The target is the putative protein adenylyltransferase MJ1217 from Methanocaldococcus jannaschii.

Target sequence: MKTLSEIKEILRKHKKILKEKYKVKSIAIFGSYAREEQKETSDIDILIDYYEPISLLKLIELENYLSDLLGIKVDLITKNSIHNPYVKKSIEEDLIYI

Starting minibinder sequence: SAKKILKELKKVGQDLEEHFKFLPAVIEKAKNDSEVKSEEEFVEAVRNLFKKFFKKRFPQYTDEEVDEVYDYLLKEAGKENLAYFYKN

Structure prediction before any mutation:
């Protein structure tokens, strides 16, 4: 099981690719991995934002890319998909930006 | 309706070609899911993955609306027999 520190380092090393190939504006970890409460079976929750809307195809490709990169099932969340204000606030309290 | 939804998405720059490429990508992702162990589970996984990504990108649509889009695209692509893509 990868630690939060290991995951942050992997993402930081690939930040240029995420920005240039996938047009990611910002990337953050939240949820159980951000709180260091994860289990071996836990998905990692990753929040991304874009300068421009991403296509459906690119979104699935990015989730696959991150899962392969981390070796962990990634639950990719886009900032625009969070419409419940209580959920949004909870996520924002946990965010660890890369 | 599905046609209305797809027309709305086209107006905001979502290319129809992207929709046809998206469904095969979802099917492939479901084929690689080690927790899928039957044709019935595979058919359900394809729908659920389609809806998961569609709703993340277009959160304004209800589950029912997304199901309508899924059913329409599956029919238009000639992939109504998803079991063919699953081999035991």
């Amino acid at each position: 099981m990868k630690t939060l520190s290991e995951i942050k380092e992997i993402l930081r090393k690939h930040k240029k690719i995420l920005k240039e190939k996938y047009k990611v504006k910002s990337i953050a970890i939240f949820g159980s991995y951000a709180r260091e409460e994860q289990k071996e079976t836990s998905d990692i929750d990753i929040l991304i934002d874009y300068y421009e809307p991403i296509s459906l195809l690119k979104l699935i490709e990015l989730e696959n890319y991150l899962s392969d990169l981390l070796g962990i099932k990634v639950d990719l969340i886009t900032k625009n998909s969070i419409h419940n204000p209580y959920v949004k606030k909870s996520i924002e309290e946990d965010l660890i930006y890369i | 309706s599905a046609k209305k939804i797809l027309k709305e998405l086209k107006k905001v720059g979502q290319d129809l070609e992207e929709h046809f490429k998206f469904l095969p990508a979802v099917i492939e992702k479901a084929k690689n899911d080690s927790e899928v162990k039957s044709e019935e589970e595979f058919v359900e996984a394809v729908r659920n993955l389609f809806k998961k990504f569609f709703k993340k990108r277009f959160p304004q649509y209800t589950d029912e609306e997304v199901d309508e889009v899924y059913d329409y695209l599956l029919k238009e692509a000639g992939k109504e027999n998803l079991a063919y893509f699953y081999k035991n």

All structures and binding outcomes here are computed predictions, and none has been measured.

## Step 1: Positions 25 and 53

Problem: The starting binder is our template, the design to beat. What happens with A25→Y in its second helix and F53→S in its third?

Solution: The pair is predicted to be harmful, so the template stays. Binder A25 touches target I60, while binder F53 lies against target L59, I60 and E63. The edited binder cannot be placed reliably. Serine may leave a hydrophobic gap, or tyrosine may crowd the interface, but their effects cannot be separated.

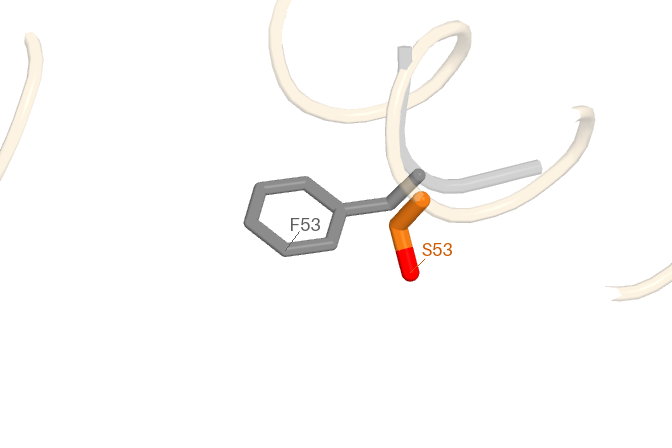
F53→S is shown with the old binder overlaid on the new pose, the old side chain gray and the new orange, with no target residue (otherwise blue) near enough to draw. Dashes in these pictures mark polar contacts in a single prediction; the text follows the consensus of the predictions, so the two can differ.

## Step 2: Positions 56 and 57

Problem: K56→M and R57→I remove two positive charges from the binder's third helix. How does the design fare?

Solution: It comes out ahead in the prediction and becomes the template. The lysine's salt bridges to target E63 and D75 and hydrogen bond to the L76 backbone give way to methionine packing against target L59, L76, I77 and T78. Isoleucine loses arginine's hydrogen bond to the target I54 backbone but nestles against I54, L56 and L59. Covering this hydrophobic surface probably outweighs the lost polar bonds, though neither edit can be credited alone.

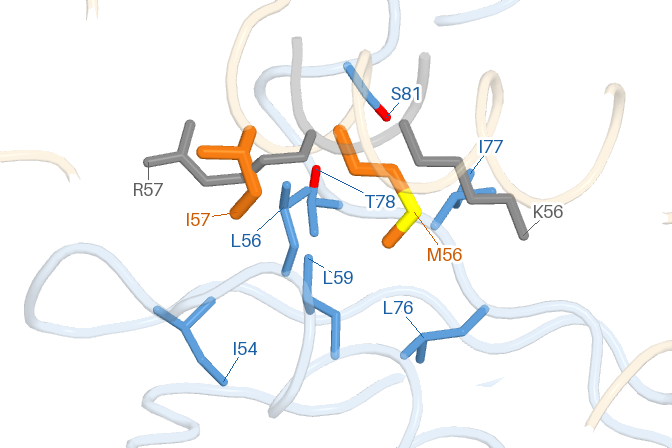
K56→M and R57→I appear with target I54, L56, L59, L76, I77, T78 and S81.

## Step 3: Position 35

Problem: What does reversing a charge in a binder loop, E35→K, achieve?

Solution: The edit is predicted to be harmless but no improvement, and is not kept. Glutamate pairs with target K73 while sitting near the similarly charged D43. Lysine instead pairs with target D43 and hydrogen-bonds to the T41 backbone. Exchanging one salt bridge for another may be a roughly even trade.

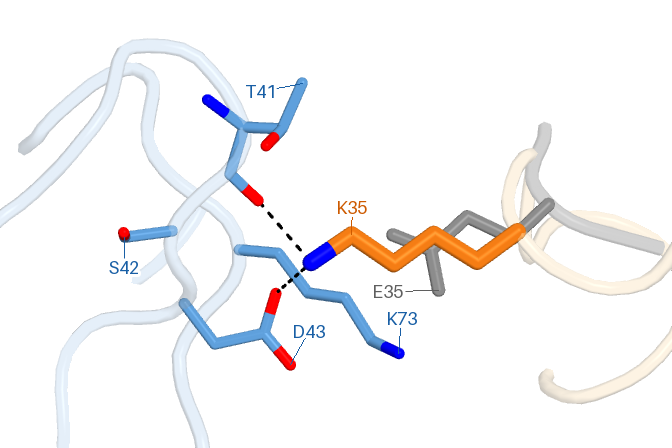
E35→K is drawn beside target T41, S42, D43 and K73.

## Step 4: Position 18

Problem: E18→S shortens a side chain in the binder's second helix. Does it matter?

Solution: The prediction comes out level, leaving the template unchanged. Glutamate hydrogen-bonds to target S55 and touches L57, whereas serine finds no lasting partner. Binder L16 and H19 pick up contacts with target L56 and L57 respectively, which may compensate.

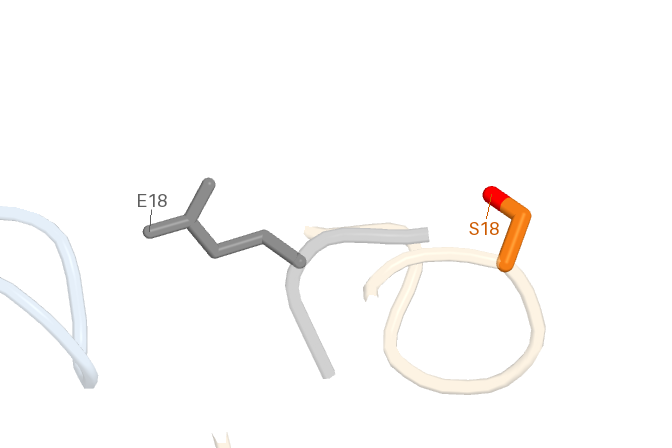
E18→S is shown with the old binder overlaid on the new pose and no target residue within drawing range.

## Step 5: Positions 53 and 56

Problem: In the binder's third helix, F53→Y adds a hydroxyl and M56→K restores lysine. What follows?

Solution: This design comes out behind in the prediction and is dropped. Tyrosine hydrogen-bonds to target E63 but loses phenylalanine's contact with L59. Lysine regains its salt bridges to target E63 and D75, yet gives up methionine's packing against L76, I77 and T78. Together, the edits suggest that this patch prefers nonpolar coverage to additional polar bonds.

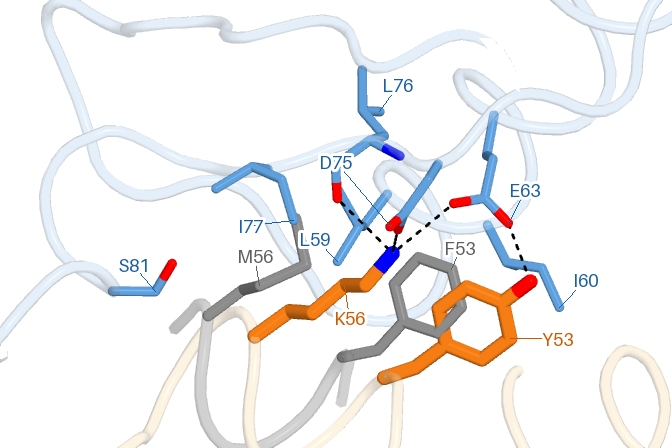
F53→Y and M56→K are seen among target L59, I60, E63, D75, L76, I77 and S81.

## Step 6: Positions 53 and 57

Problem: F53→V and I57→F shift an aromatic ring one turn along the binder's third helix. What is the effect?

Solution: The pair is predicted to be very harmful and is discarded. In the template, these positions together cover target I54, L56, L59, I60 and E63; afterward, no dependable binding arrangement emerges. Both remain hydrophobic, so shape probably matters: valine may be too small, phenylalanine too bulky, or both.

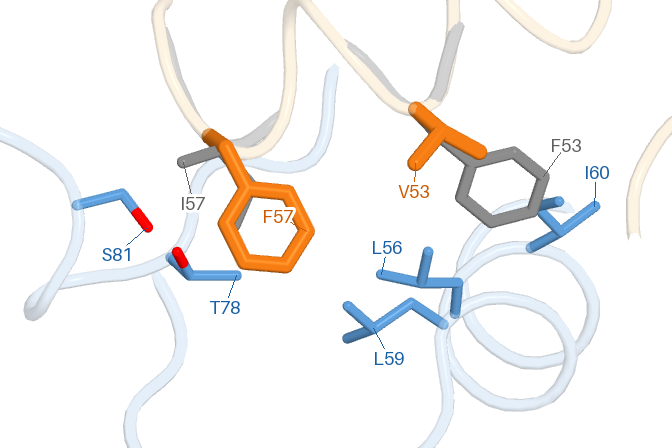
F53→V and I57→F are shown near target L56, L59, I60, T78 and S81, with the old binder overlaid on the new pose.

## Step 7: Position 18

Problem: How does a large aromatic side chain, introduced by E18→W, suit the binder's second helix?

Solution: It is predicted to be neutral, and the template keeps glutamate. Tryptophan leans on target L56 in place of the hydrogen bond to S55 and the contact with L57. The new packing seems worth about as much as what it replaces.

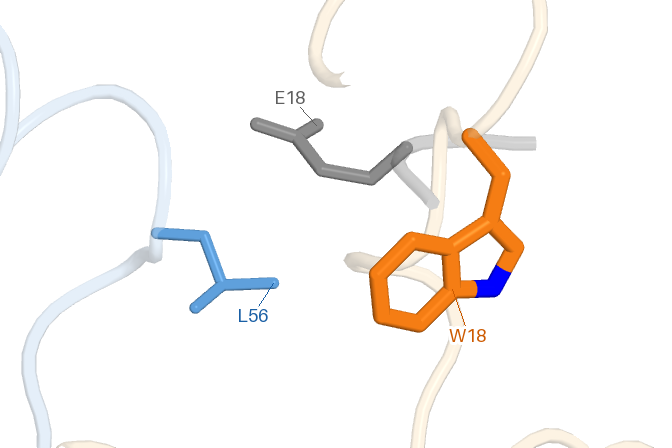
E18→W appears beside target L56, with the old binder superimposed on the new pose.

## Step 8: Position 26

Problem: V26→D puts an acid into the binder's second helix. What do you expect?

Solution: The design comes out far behind in the prediction, so valine stays. Although valine only grazes target I60, the aspartate variant has no trustworthy docked position. That slight contact hardly explains the loss. A charge beside a hydrophobic patch may be costly to bury, or valine may support the binder's own fold.

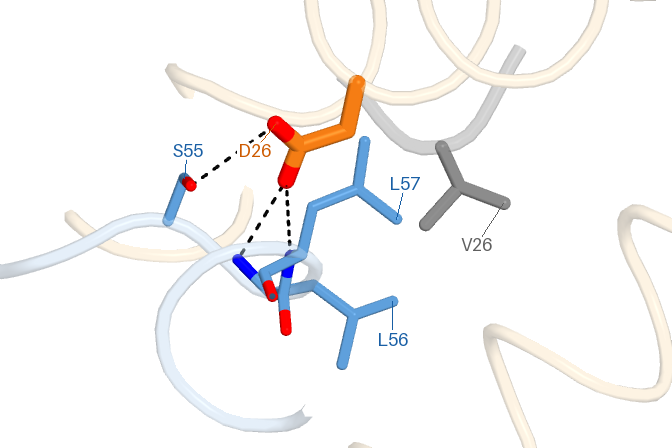
V26→D is drawn with target S55, L56 and L57, the old binder overlaid on the new pose.

## Step 9: Positions 18 and 33

Problem: What if the binder loses two acids, through E18→Q in its second helix and D33→Y in the following loop?

Solution: The edits are predicted to be harmless, without benefit, and neither is retained. Glutamine loses the hold on target S55 and L57, while tyrosine rests against target K73 in place of a salt bridge. New contacts from binder Q14 to target I54, S55 and L56 may offset the losses.

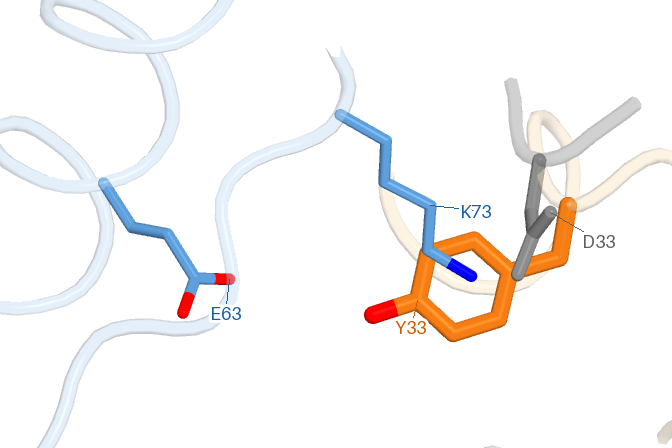
D33→Y is shown with target E63 and K73.

## Step 10: Positions 18 and 19

Problem: E18→D and H19→N shrink neighbors in the binder's second helix. Where does that leave the design?

Solution: It ties in the prediction, so the template stands. Aspartate only brushes target S55, where glutamate makes a hydrogen bond, and asparagine retains little of histidine's contact with target L56. Binder F54 now reaches that leucine, perhaps making up the difference.

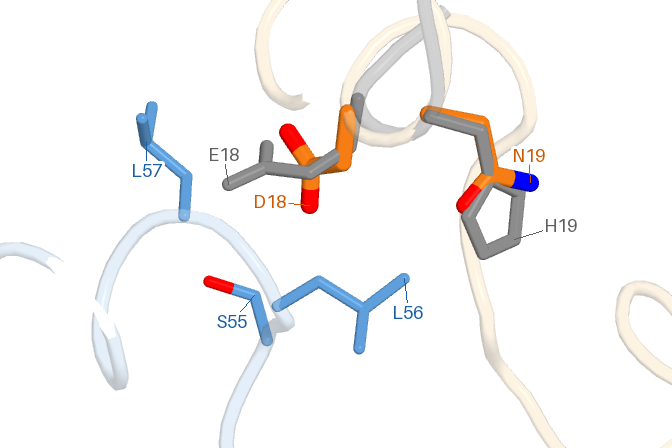
E18→D and H19→N appear alongside target S55, L56 and L57.

## Step 11: Position 33

Problem: What comes of neutralizing a binder loop residue with D33→Q?

Solution: The change is predicted to make little difference and is not adopted. Aspartate's salt bridge to target K73 dwindles to a faint contact. As with tyrosine in step 9, the bridge appears dispensable, possibly because water competes for these charges.

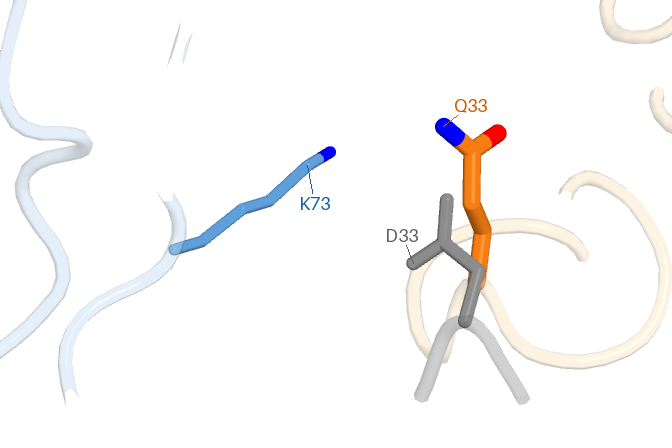
D33→Q is drawn next to target K73.

## Step 12: Position 22

Problem: F22→V replaces a ring with a small branched side chain in the binder's second helix. How does it do?

Solution: The edit is predicted to be helpful and enters the template. Phenylalanine touches target L56 and I60, while valine here keeps only L56. The position remains hydrophobic, but the contacts do not explain the gain.

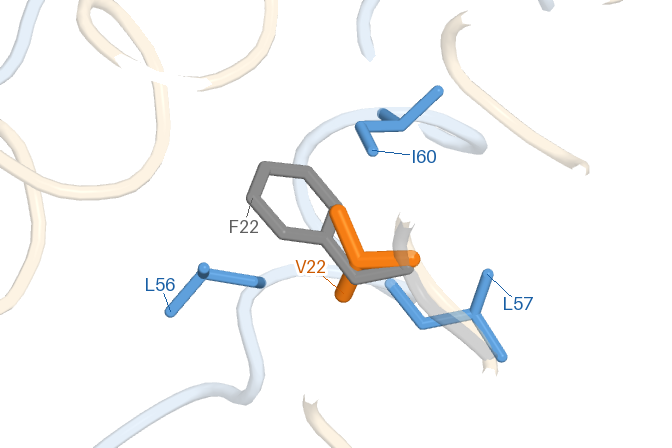
F22→V is shown with target L56, L57 and I60.

## Step 13: Positions 35 and 55

Problem: The loop edit E35→K returns, joined by K55→L in the binder's third helix. What is the result?

Solution: The pair comes out ahead in the prediction, and both edits are carried forward. Binder K35 again trades target K73 for a salt bridge to D43 and a hydrogen bond to the T41 backbone. Leucine settles against target S81, which binder K55 scarcely reaches. Since E35→K alone is neutral in step 3, leucine or the combination may be responsible, although the template has also changed since then.

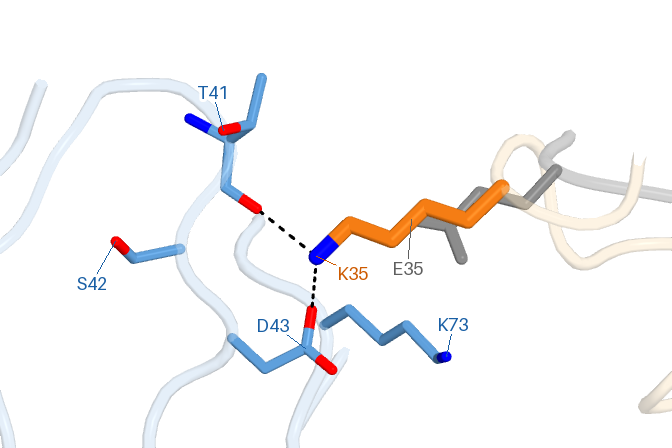
E35→K appears with target T41, S42, D43 and K73.

## Step 14: Position 19

Problem: What does H19→N do by itself in the binder's second helix?

Solution: It is predicted to be harmless but no better, so histidine remains. A glancing contact with target L56 becomes an equally faint one with L57, suggesting that this position contributes little directly.

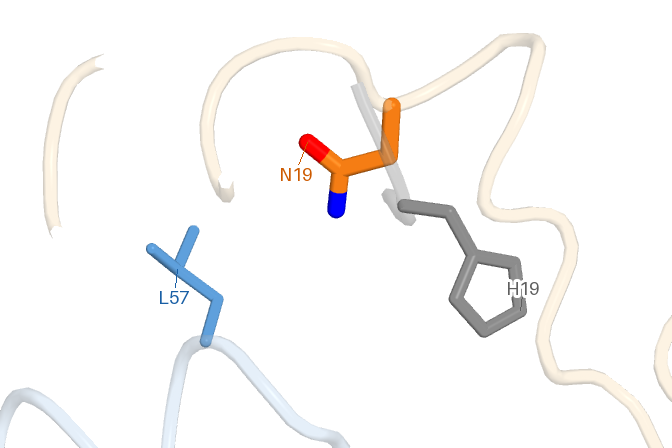
H19→N is seen near target L57, with the old binder overlaid on the new pose.

## Step 15: Positions 18 and 59

Problem: How does the binder respond to E18→Q together with P59→Y, in the loop after its third helix?

Solution: The prediction is about even, and neither edit is kept. Glutamine skims target S55 and L56 without glutamate's hydrogen bond. Tyrosine, like proline, touches target N80 and hydrogen-bonds through its own backbone to target H83. That bond needs no particular side chain, which may explain the tolerance.

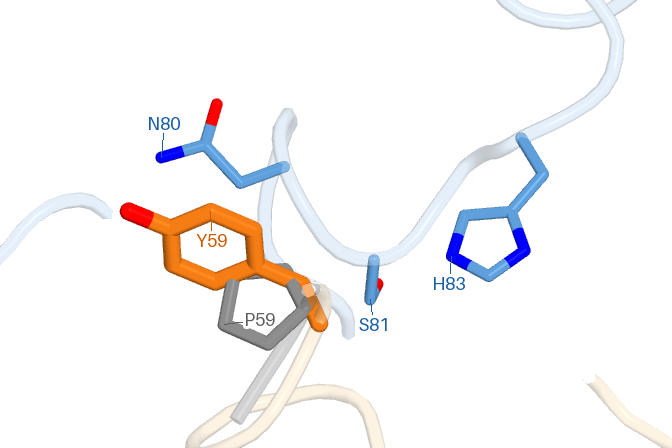
P59→Y is drawn with target N80, S81 and H83.

## Step 16: Positions 22 and 62

Problem: V22→F restores the ring in the binder's second helix, and T62→S trims a loop residue. What happens?

Solution: The design comes out level in the prediction, and the template holds. Phenylalanine contacts target L56 and I60 instead of valine's L56 and L57, while serine, like threonine, hardly meets target H83. Valine's advantage in step 12 may therefore depend on the surrounding sequence.

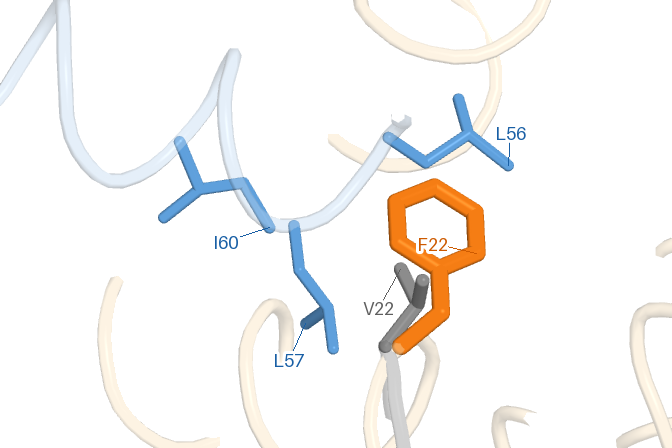
V22→F appears beside target L56, L57 and I60.

## Step 17: Positions 14 and 62

Problem: What is the effect of two binder loop edits, Q14→E and T62→S?

Solution: They are predicted to be neutral and are left out. Glutamate reaches target L56, whereas glutamine has no consistent partner, and serine stays at the fringe of target H83. Binder E18 also gains hydrogen bonds to the target backbone at L56 and L57, so extra contacts need not mean stronger predicted binding.

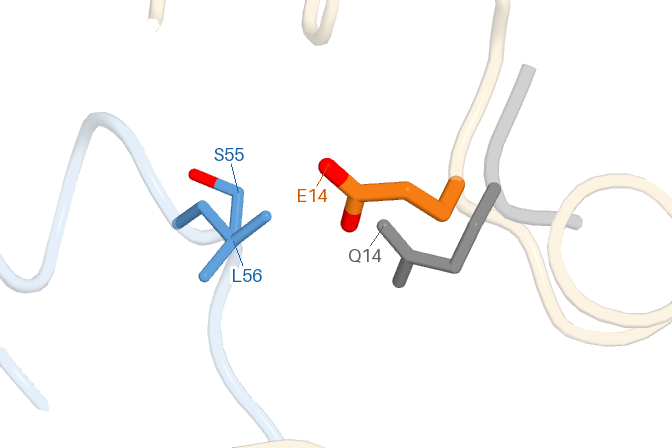
Q14→E is shown with target S55 and L56.

## What the predictions favor

The best design is the template from step 13, carrying F22→V, E35→K, K55→L, K56→M and R57→I. It comes out far ahead of the start in the prediction, with moderate confidence in its modelled interface.

Final sequence: SAKKILKELKKVGQDLEEHFKVLPAVIEKAKNDSKVKSEEEFVEAVRNLFKKFFLMIFPQYTDEEVDEVYDYLLKEAGKENLAYFYKN

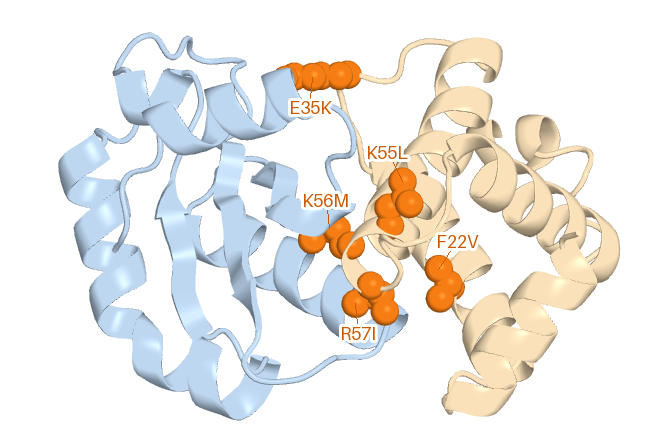
The whole final complex shows the target in pale blue and the binder in pale orange, with side chains that differ from the start as orange spheres.

The predictions favor well-fitted nonpolar side chains over the target's hydrophobic surface. Binder F53, M56 and I57 form the center, covering target I54, L56, L59, I60, L76 and I77 with an aromatic ring, a flexible chain and a branched chain. Binder V22 and A25 extend this coverage, though phenylalanine can also serve at position 22, and binder L55 rests against target S81.

Around that center, lysines meet the target's acids: binder K29 pairs with target E63, binder K52 with target E63 and D75, and binder K35 with target D43. None is shown to be helpful alone. Binder positions 14, 18, 19, 33, 59 and 62 tolerate the replacements tried, without predicted gain.

The predictions disfavor aspartate at binder position 26 and every design that replaces binder F53, although each of those carries a second edit. They favor keeping that ring, keeping position 26 nonpolar, and avoiding trades of central hydrophobic packing for polar bonds.